The target, a cupin domain-containing protein from Kistimonas, has the sequence MNYKVTIEKNTRIPYTDLLAFADNGIASSTLLKTDTAEVCVMTLDEGEEISEHAVPKEVLIQVFEGRIAFTIDGEILDIRPGEIVRMAPQAPHSLRALEPSRMMLSLLSV

The starting binder, a nanobody, has the sequence QVQLQESGGGLVQAGGSLRLSCAASGRTDSIAFMAWFRQTPGKEREFVAAIFLDVGITLYADSVKGRLTISRGNAKNTVSLQMNVLKPDDTAVYYCAAKLEDSKPGEYYWGQGTQVTVSS

The two are predicted to dock like this:
Amino acid sequence: MNYKVTIEKNTRIPYTDLLAFADNGIASSTLLKTDTAEVCVMTLDEGEEISEHAVPKEVLIQVFEGRIAFTIDGEILDIRPGEIVRMAPQAPHSLRALEPSRMMLSLLSV
Amino acid sequence: QVQLQESGGGLVQAGGSLRLSCAASGRTDSIAFMAWFRQTPGKEREFVAAIFLDVGITLYADSVKGRLTISRGNAKNTVSLQMNVLKPDDTAVYYCAAKLEDSKPGEYYWGQGTQVTVSS
Repeated sequence: MNYKVTIEKNTRIPYTDLLAFADNGIASSTLLKTDTAEVCVMTLDEGEEISEHAVPKEVLIQVFEGRIAFTIDGEILDIRPGEIVRMAPQAPHSLRALEPSRMMLSLLSV
Repeated sequence: QVQLQESGGGLVQAGGSLRLSCAASGRTDSIAFMAWFRQTPGKEREFVAAIFLDVGITLYADSVKGRLTISRGNAKNTVSLQMNVLKPDDTAVYYCAAKLEDSKPGEYYWGQGTQVTVSS
């Protein structure tokens, strides 16, 4: 019974309202969490980096604004607004924002 | 339609330094980033460092942070890899790579490689 929702139901929400940029940093907020899924939004200022790690879940990432370089399984992907990327369970990955960036992550148990 | 030429490899004692260089020619106006990879016999190529030429932002593999530095070279469409405090484990063929903005995942232009050998 792990259930958490932070966004208002039945309401159109501009993605810029979901989470403000942290000054020279990284911010994150959980939008929805269930037993099998977690959806969160992140903001990264230019040059901010998340070091290599892996998770035991399918991950979909949607970039809303900015430009993010993802390193996934040794491959570097330059992801822009309107694009998505999928990471398989246990895929090693890191990322660095090339511009101030906003993205949504959906983590799903398989 | 991009050609890459590496230089600067060689033999060096542990703790020493080398500077590798790579120049791109041909259709270079759409290069998104240039990178260095390395490979030891029997292993897959591993990422070392990359630089996005338009914004100057760099990426590094965790294993090389603080010791290896990628930067733009003195000439246009040239990148260099400054390699400091070299260890025997850094022995490998180092490949320059370029990725175009429209290329698919895994699509790189590759140089021929330059050998770096670090003796103990």

Residues are numbered sequentially along each chain, without an antibody numbering scheme, and belong to the binder unless assigned to the target. All structures and binding effects described here are computed by a prediction model, with no laboratory measurement behind them.

The site lies mostly on the target's strands, where nonpolar A69 and I76, and L98 in a loop, sit among charged side chains. In the starting complex, F33 of CDR1 and framework F47 rest on target I76. CDR2 covers target A69, D78, R96 and L98, and its D54 forms a salt bridge with target R67. Framework K65 pairs with target E49, while CDR3 reaches target E75. Each design is made from, and compared with, the best so far, called the working design.

## Design 1: T58S and E101Y

T58 in CDR2 hydrogen-bonds through its backbone to target R96, and E101 in CDR3 only grazes target R80. With both replaced, predicted affinity rises, and this becomes the working design. S58 keeps the backbone bond and Y101 lies against target R80, while V55 and P105 gain contacts with target L98 and E75, respectively. An aromatic ring is a plausible partner for arginine, but neither replacement is tested alone.

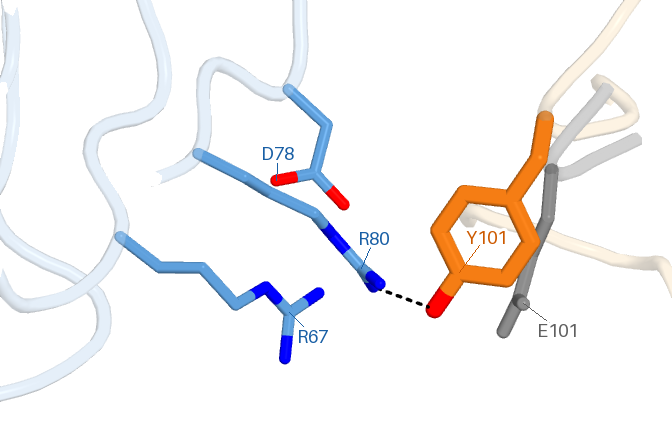
E101Y near target R67, D78 and R80, with the old side chain gray, the new one orange and target residues blue. Each close-up shows one of several predicted models, with close polar atoms joined by dashes; the text follows the consensus of the predictions, so the two can differ.

## Design 2: F33W

Tryptophan replaces the CDR1 phenylalanine that rests on target I76. The replacement is predicted to be harmful and is dropped. W33 still meets that isoleucine, and Y108 gains a hydrogen bond to target E75, but K99, P105 and G106 all lose their contacts with this glutamate. The larger ring may displace CDR3.

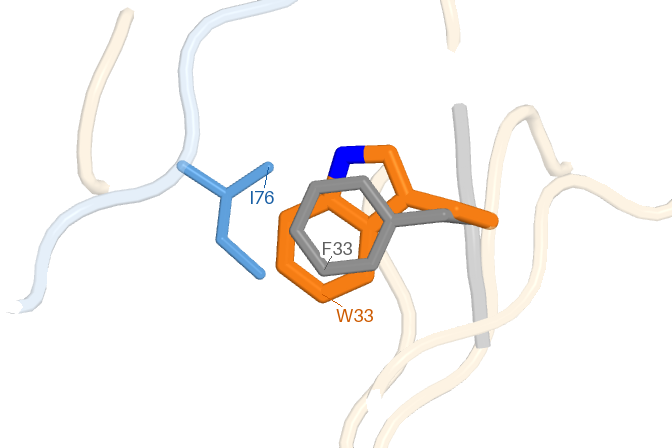
F33W beside target I76.

## Design 3: V55D

V55 in CDR2, which touches target L98, becomes aspartate. Predicted affinity falls sharply, and valine stays. The complex cannot be modelled reliably, though a carboxylate would be expected to suit a leucine neighbor poorly.

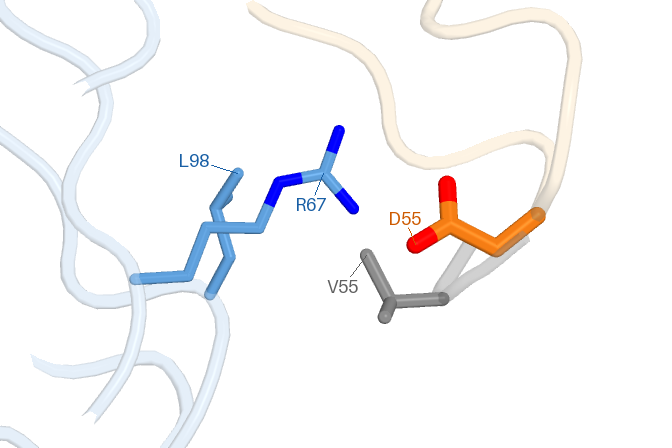
V55D with target R67 and L98.

## Design 4: F52V

The ring of F52 in CDR2 spans target A69, D78 and L98. Exchanging it for valine is predicted to be very harmful, so the working design stands. No dependable binding geometry emerges; valine is probably too small to cover the same surface.

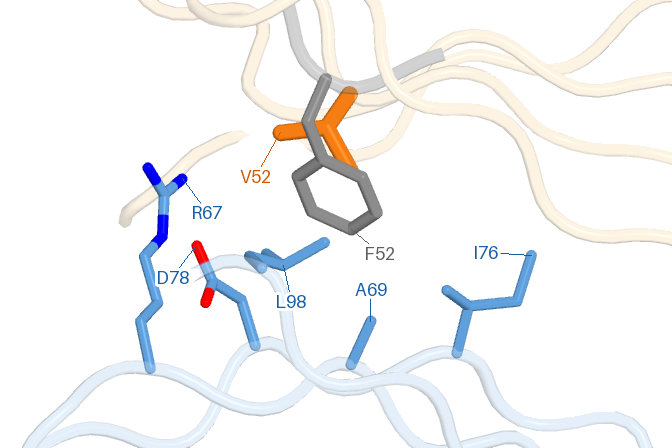
F52V among target R67, A69, I76, D78 and L98.

## Design 5: V55R

Arginine takes the place of the CDR2 valine against target L98. Predicted affinity falls, and the replacement is set aside. R55 forms a salt bridge with target E46 and a hydrogen bond to the backbone of target L98, but Y101 leaves target R80. The new polar bonds apparently do not repay the lost packing.

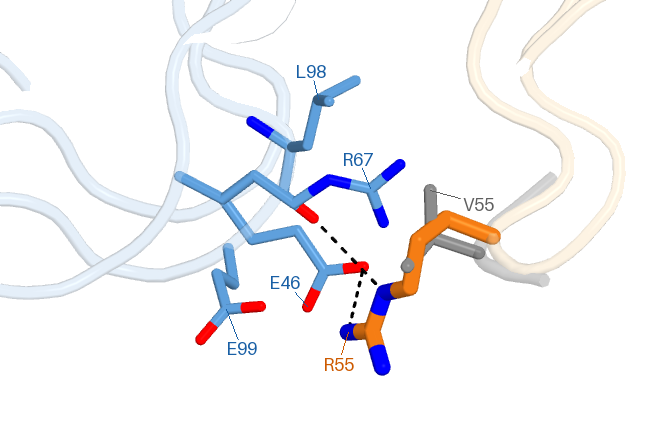
V55R near target E46, R67, L98 and E99.

## Design 6: S58R

S58, whose backbone binds target R96 from CDR2, becomes arginine. This is predicted to be harmful, and serine is retained. The binder's placement is uncertain, so contacts offer no explanation, although positive charge near the target arginine could be unfavorable.

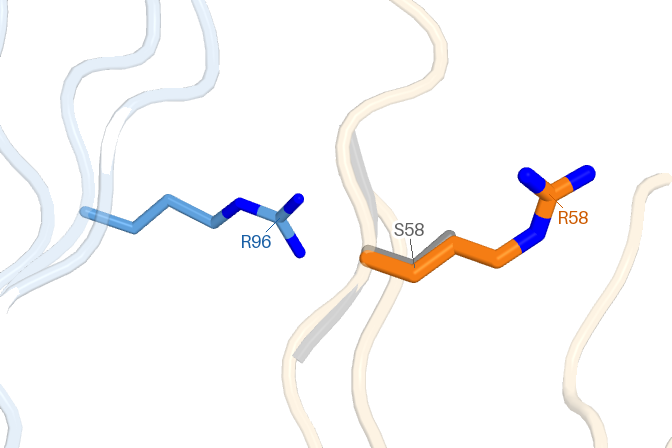
S58R beside target R96.

## Design 7: F52M

Methionine replaces the CDR2 phenylalanine lying over target A69, D78 and L98. Predicted affinity falls steeply, leaving the working design unchanged. Again there is no trustworthy model of the complex. Together with F52V, this suggests that the position needs a broad, flat ring as well as hydrophobicity.

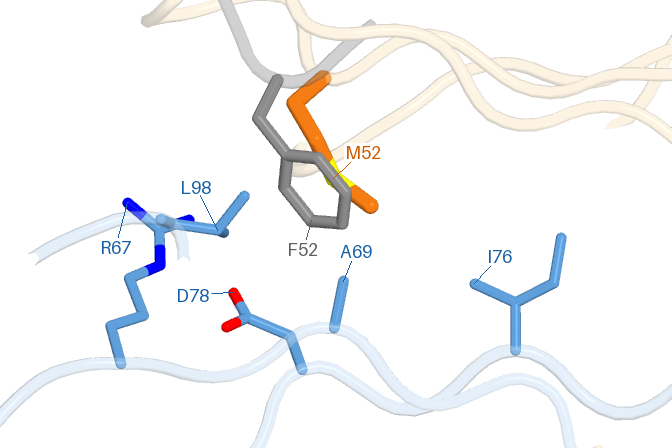
F52M among target R67, A69, I76, D78 and L98.

## Design 8: G106S

G106 in CDR3 makes a backbone hydrogen bond to target E75. Serine here is predicted to be harmless but offers no clear gain, so glycine remains. S106 preserves the bond and adds another to the same glutamate, perhaps gaining little because water competes for both partners.

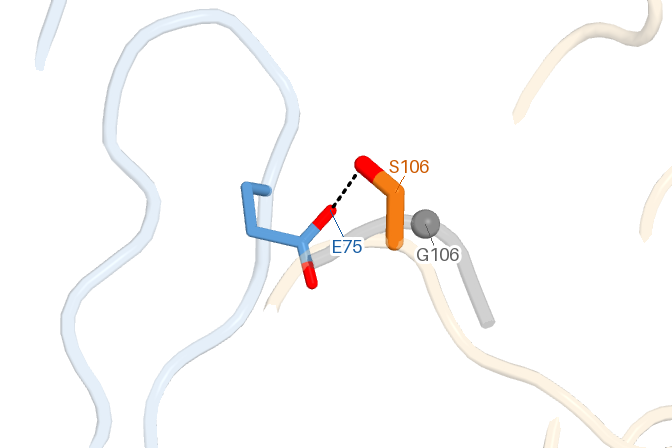
G106S beside target E75.

## Design 9: V55I

Isoleucine adds one carbon to the CDR2 valine that contacts target L98. The replacement is predicted to be very harmful and is discarded. No reliable complex is available to show why. Since aspartate, arginine and isoleucine all do worse, the position may require both the small size and the nonpolar character of valine.

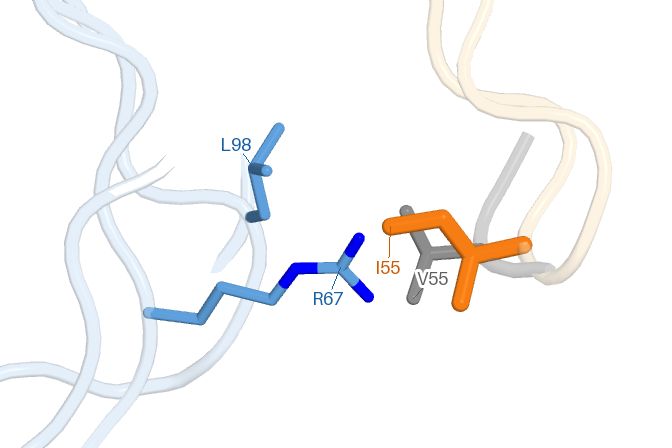
V55I with target R67 and L98.

## Design 10: A32N, F52W and E107D

A32 in CDR1 just brushes target D78, F52 in CDR2 covers target A69, D78 and L98, and E107 in CDR3 has no lasting target contact. Together the replacements are predicted to be helpful, and all enter the working design.

N32 hydrogen-bonds to target R67 and D78, W52 extends the ring's coverage to target I76, and D107 stays clear of the target. Framework F37 also reaches target I76. L59 shifts from target I76 and R96 toward target T71, and P105 leaves target E75. The amide and the wider ring are both plausible contributors, but their effects cannot be separated here.

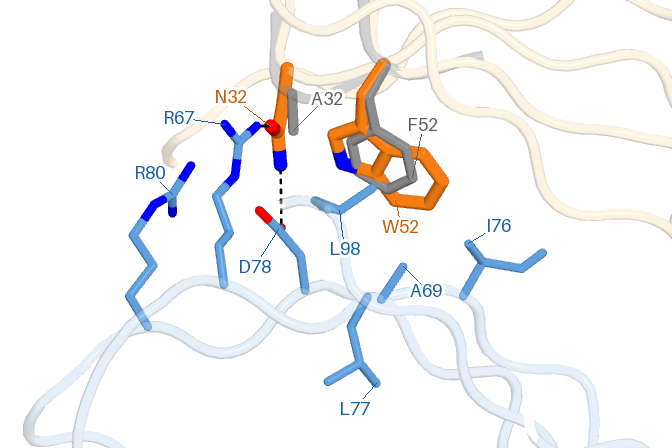
F52W and A32N with target R67, A69, I76, D78, R80 and L98.

## Design 11: D54Q, V55I and Y101Q

In CDR2, D54 pairs with target R67 and V55 touches target L98; in CDR3, Y101 lies on target R80. Replacing all three makes predicted affinity fall sharply, and none is kept. The binding geometry is unresolved. Losing a charge and a ring may matter, but V55I was already very harmful alone in the predictions and could suffice.

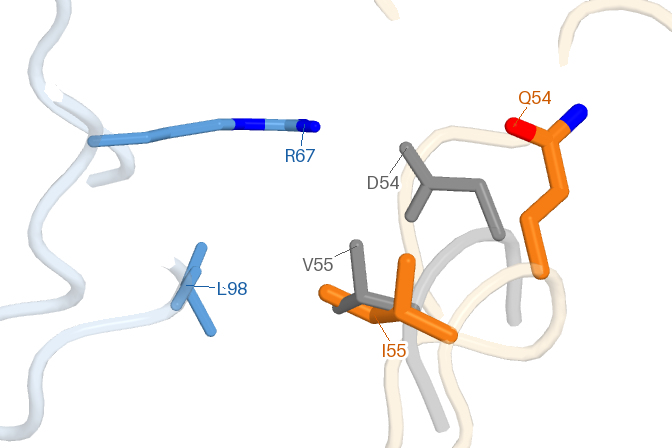
V55I and D54Q near target R67 and L98.

## Design 12: N32Q

Glutamine lengthens the CDR1 asparagine that hydrogen-bonds to target R67 and D78. Predicted affinity falls, so asparagine stays. Q32 touches target D78 but makes neither bond. W52 gains a hydrogen bond to that aspartate, while F37 loses target I76. The extra methylene probably carries the amide beyond its best position.

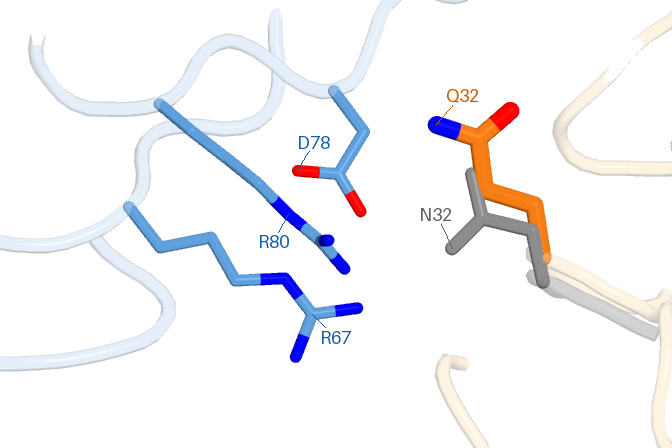
N32Q with target R67, D78 and R80.

## Design 13: W52L and Y101S

W52 in CDR2 covers target A69, I76, D78 and L98, and Y101 in CDR3 rests on target R80. Removing both rings is predicted to be very harmful, and the working design keeps them. The model finds no convincing placement. The result fits a need for an aromatic residue at 52, though Y101S may share responsibility.

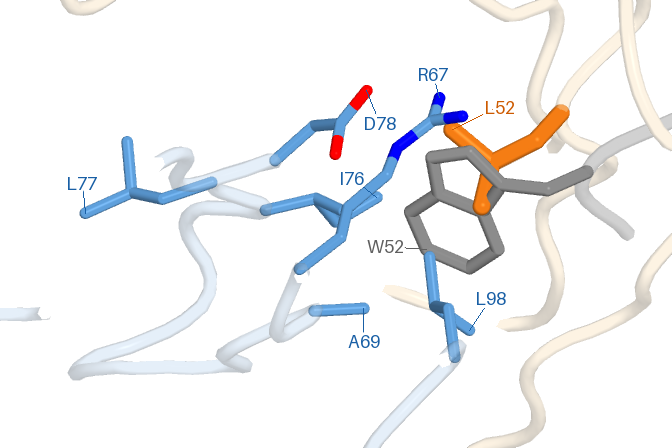
W52L among target R67, A69, I76, D78 and L98.

## Design 14: K99G

K99 in CDR3, which has no persistent target contact in the working design, becomes glycine. Predicted affinity rises, and the replacement is carried forward. G99 makes no steady contact either, but L59 trades target T71 for target A69, F70 and R96. The effect seems indirect: removing the long side chain may let the binder settle differently.

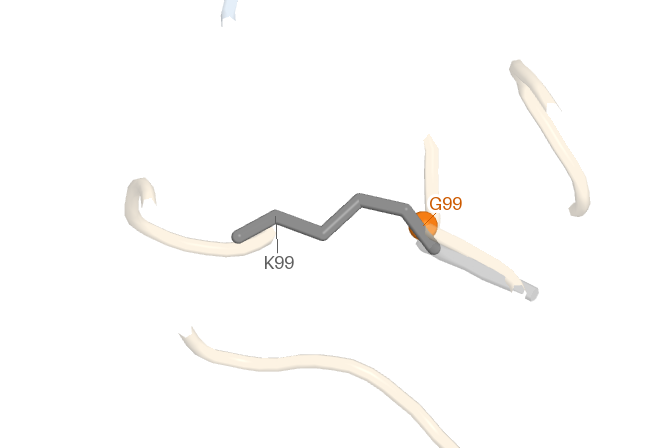
K99G, with no target residue close enough to be drawn.

## Design 15: S58R, L59Q and Y108F

In CDR2, the S58 backbone binds target R96, and L59 lies against target A69, F70 and R96. Y108 in CDR3 hydrogen-bonds to target E75 and the backbone of target I76. The combination is predicted to be very harmful and is rejected.

R58 keeps the backbone bond, and Q59 exchanges packing for hydrogen bonds to target T71 and S94. F108 touches target I76 but, lacking a hydroxyl, loses its hydrogen bonds; F37 leaves that isoleucine. Any of these changes could contribute, and S58R alone was already unfavorable.

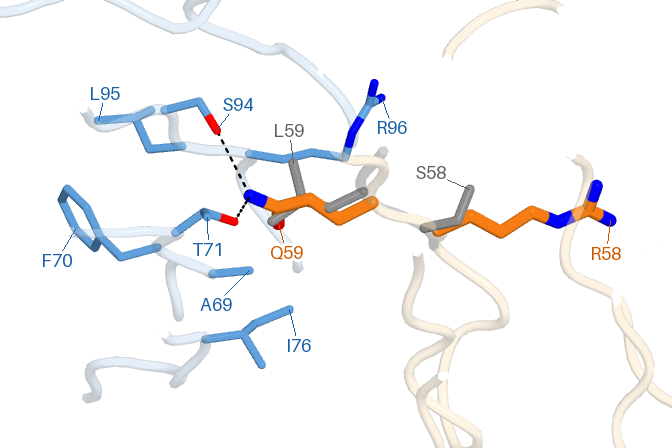
L59Q and S58R with target A69, F70, T71, I76, S94 and R96.

## Design 16: N32A, I57R and S58T

N32 in CDR1 binds target R67 and D78. In CDR2, I57 contacts target E46, R96 and L98, and the S58 backbone binds target R96. With the three replacements, predicted affinity falls substantially, so the working design holds.

A32 scarcely reaches target D78, and T58 retains the backbone bond. R57 gains a salt bridge to target E46 and touches target G47 and L98, but leaves target R96. Losing the asparagine's bonds and the isoleucine's packing may outweigh the new charge pair.

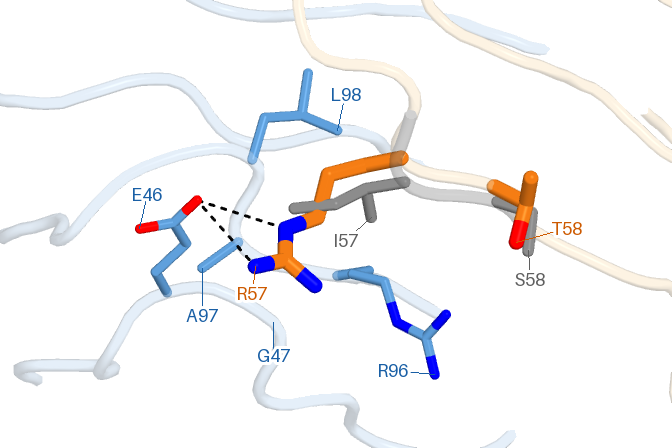
I57R and S58T with target E46, G47, R96, A97 and L98.

## Design 17: F33W

F33 in CDR1, still resting on target I76, again becomes tryptophan, now alongside N32, W52, G99 and D107. This time the replacement is predicted to be helpful and is adopted. W33 keeps the contact with target I76. Y101 exchanges a backbone hydrogen bond with target R80 for a bond to target E83, and P105 leaves target L77, but CDR3 retains its hold on target E75. Glycine at 99 may make room for the ring, though the other intervening replacements could also explain the contrast with design 2.

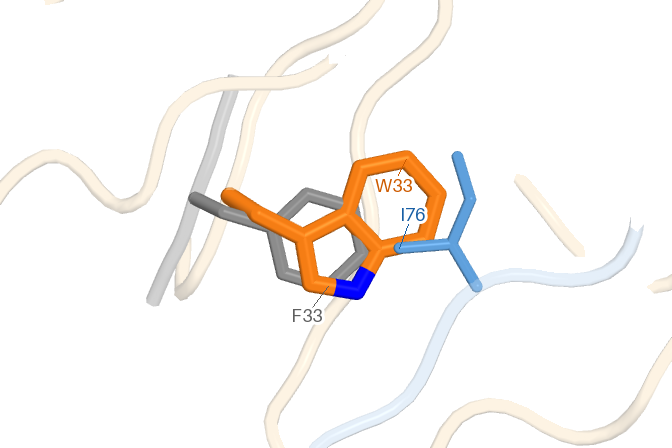
F33W beside target I76.

## The resulting interface

Design 17 is the best overall, with a confidently modelled interface and a predicted affinity far above that of the start. It carries A32N, F33W, F52W, T58S, K99G, E101Y and E107D, giving the sequence QVQLQESGGGLVQAGGSLRLSCAASGRTDSINWMAWFRQTPGKEREFVAAIWLDVGISLYADSVKGRLTISRGNAKNTVSLQMNVLKPDDTAVYYCAAGLYDSKPGDYYWGQGTQVTVSS

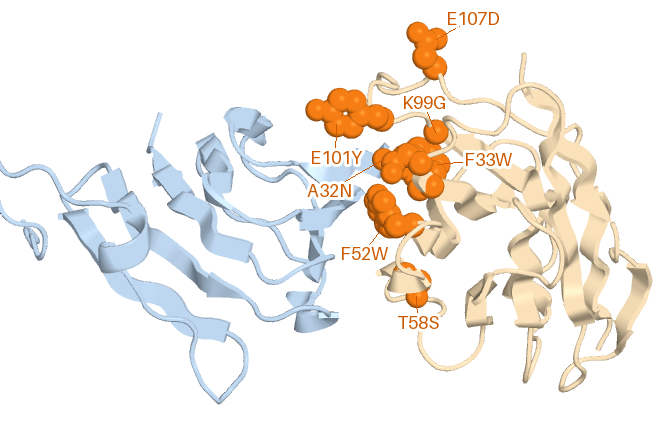
The final complex, with the target pale blue, the binder pale orange and side chains that differ from the start as orange spheres.

The predictions favor a nonpolar, largely aromatic center. W33, F37, F47, A50 and W52 gather around target I76, and W52 also spans target A69, D78 and L98. Beside them, valine is preferred at 55 against target L98, while I57 and L59 supply packing near target R96, although these two are only varied in combinations.

Around this center, the models favor accurately placed polar groups: N32 bridging target R67 and D78, D54 paired with target R67, the backbone of 58 against target R96, and G106 and Y108 holding target E75. Y101 rests on target R80 and bonds to target E83. Glycine is preferred to lysine at 99, and tryptophan at 33 is favored only with the later replacements in place.

The predictions argue against nonaromatic residues at 52, charge or extra bulk at 55, a longer amide at 32 and arginine at 58. They also caution against trading nonpolar packing for new salt bridges or hydrogen bonds, since an added polar contact does not by itself raise predicted affinity for this target.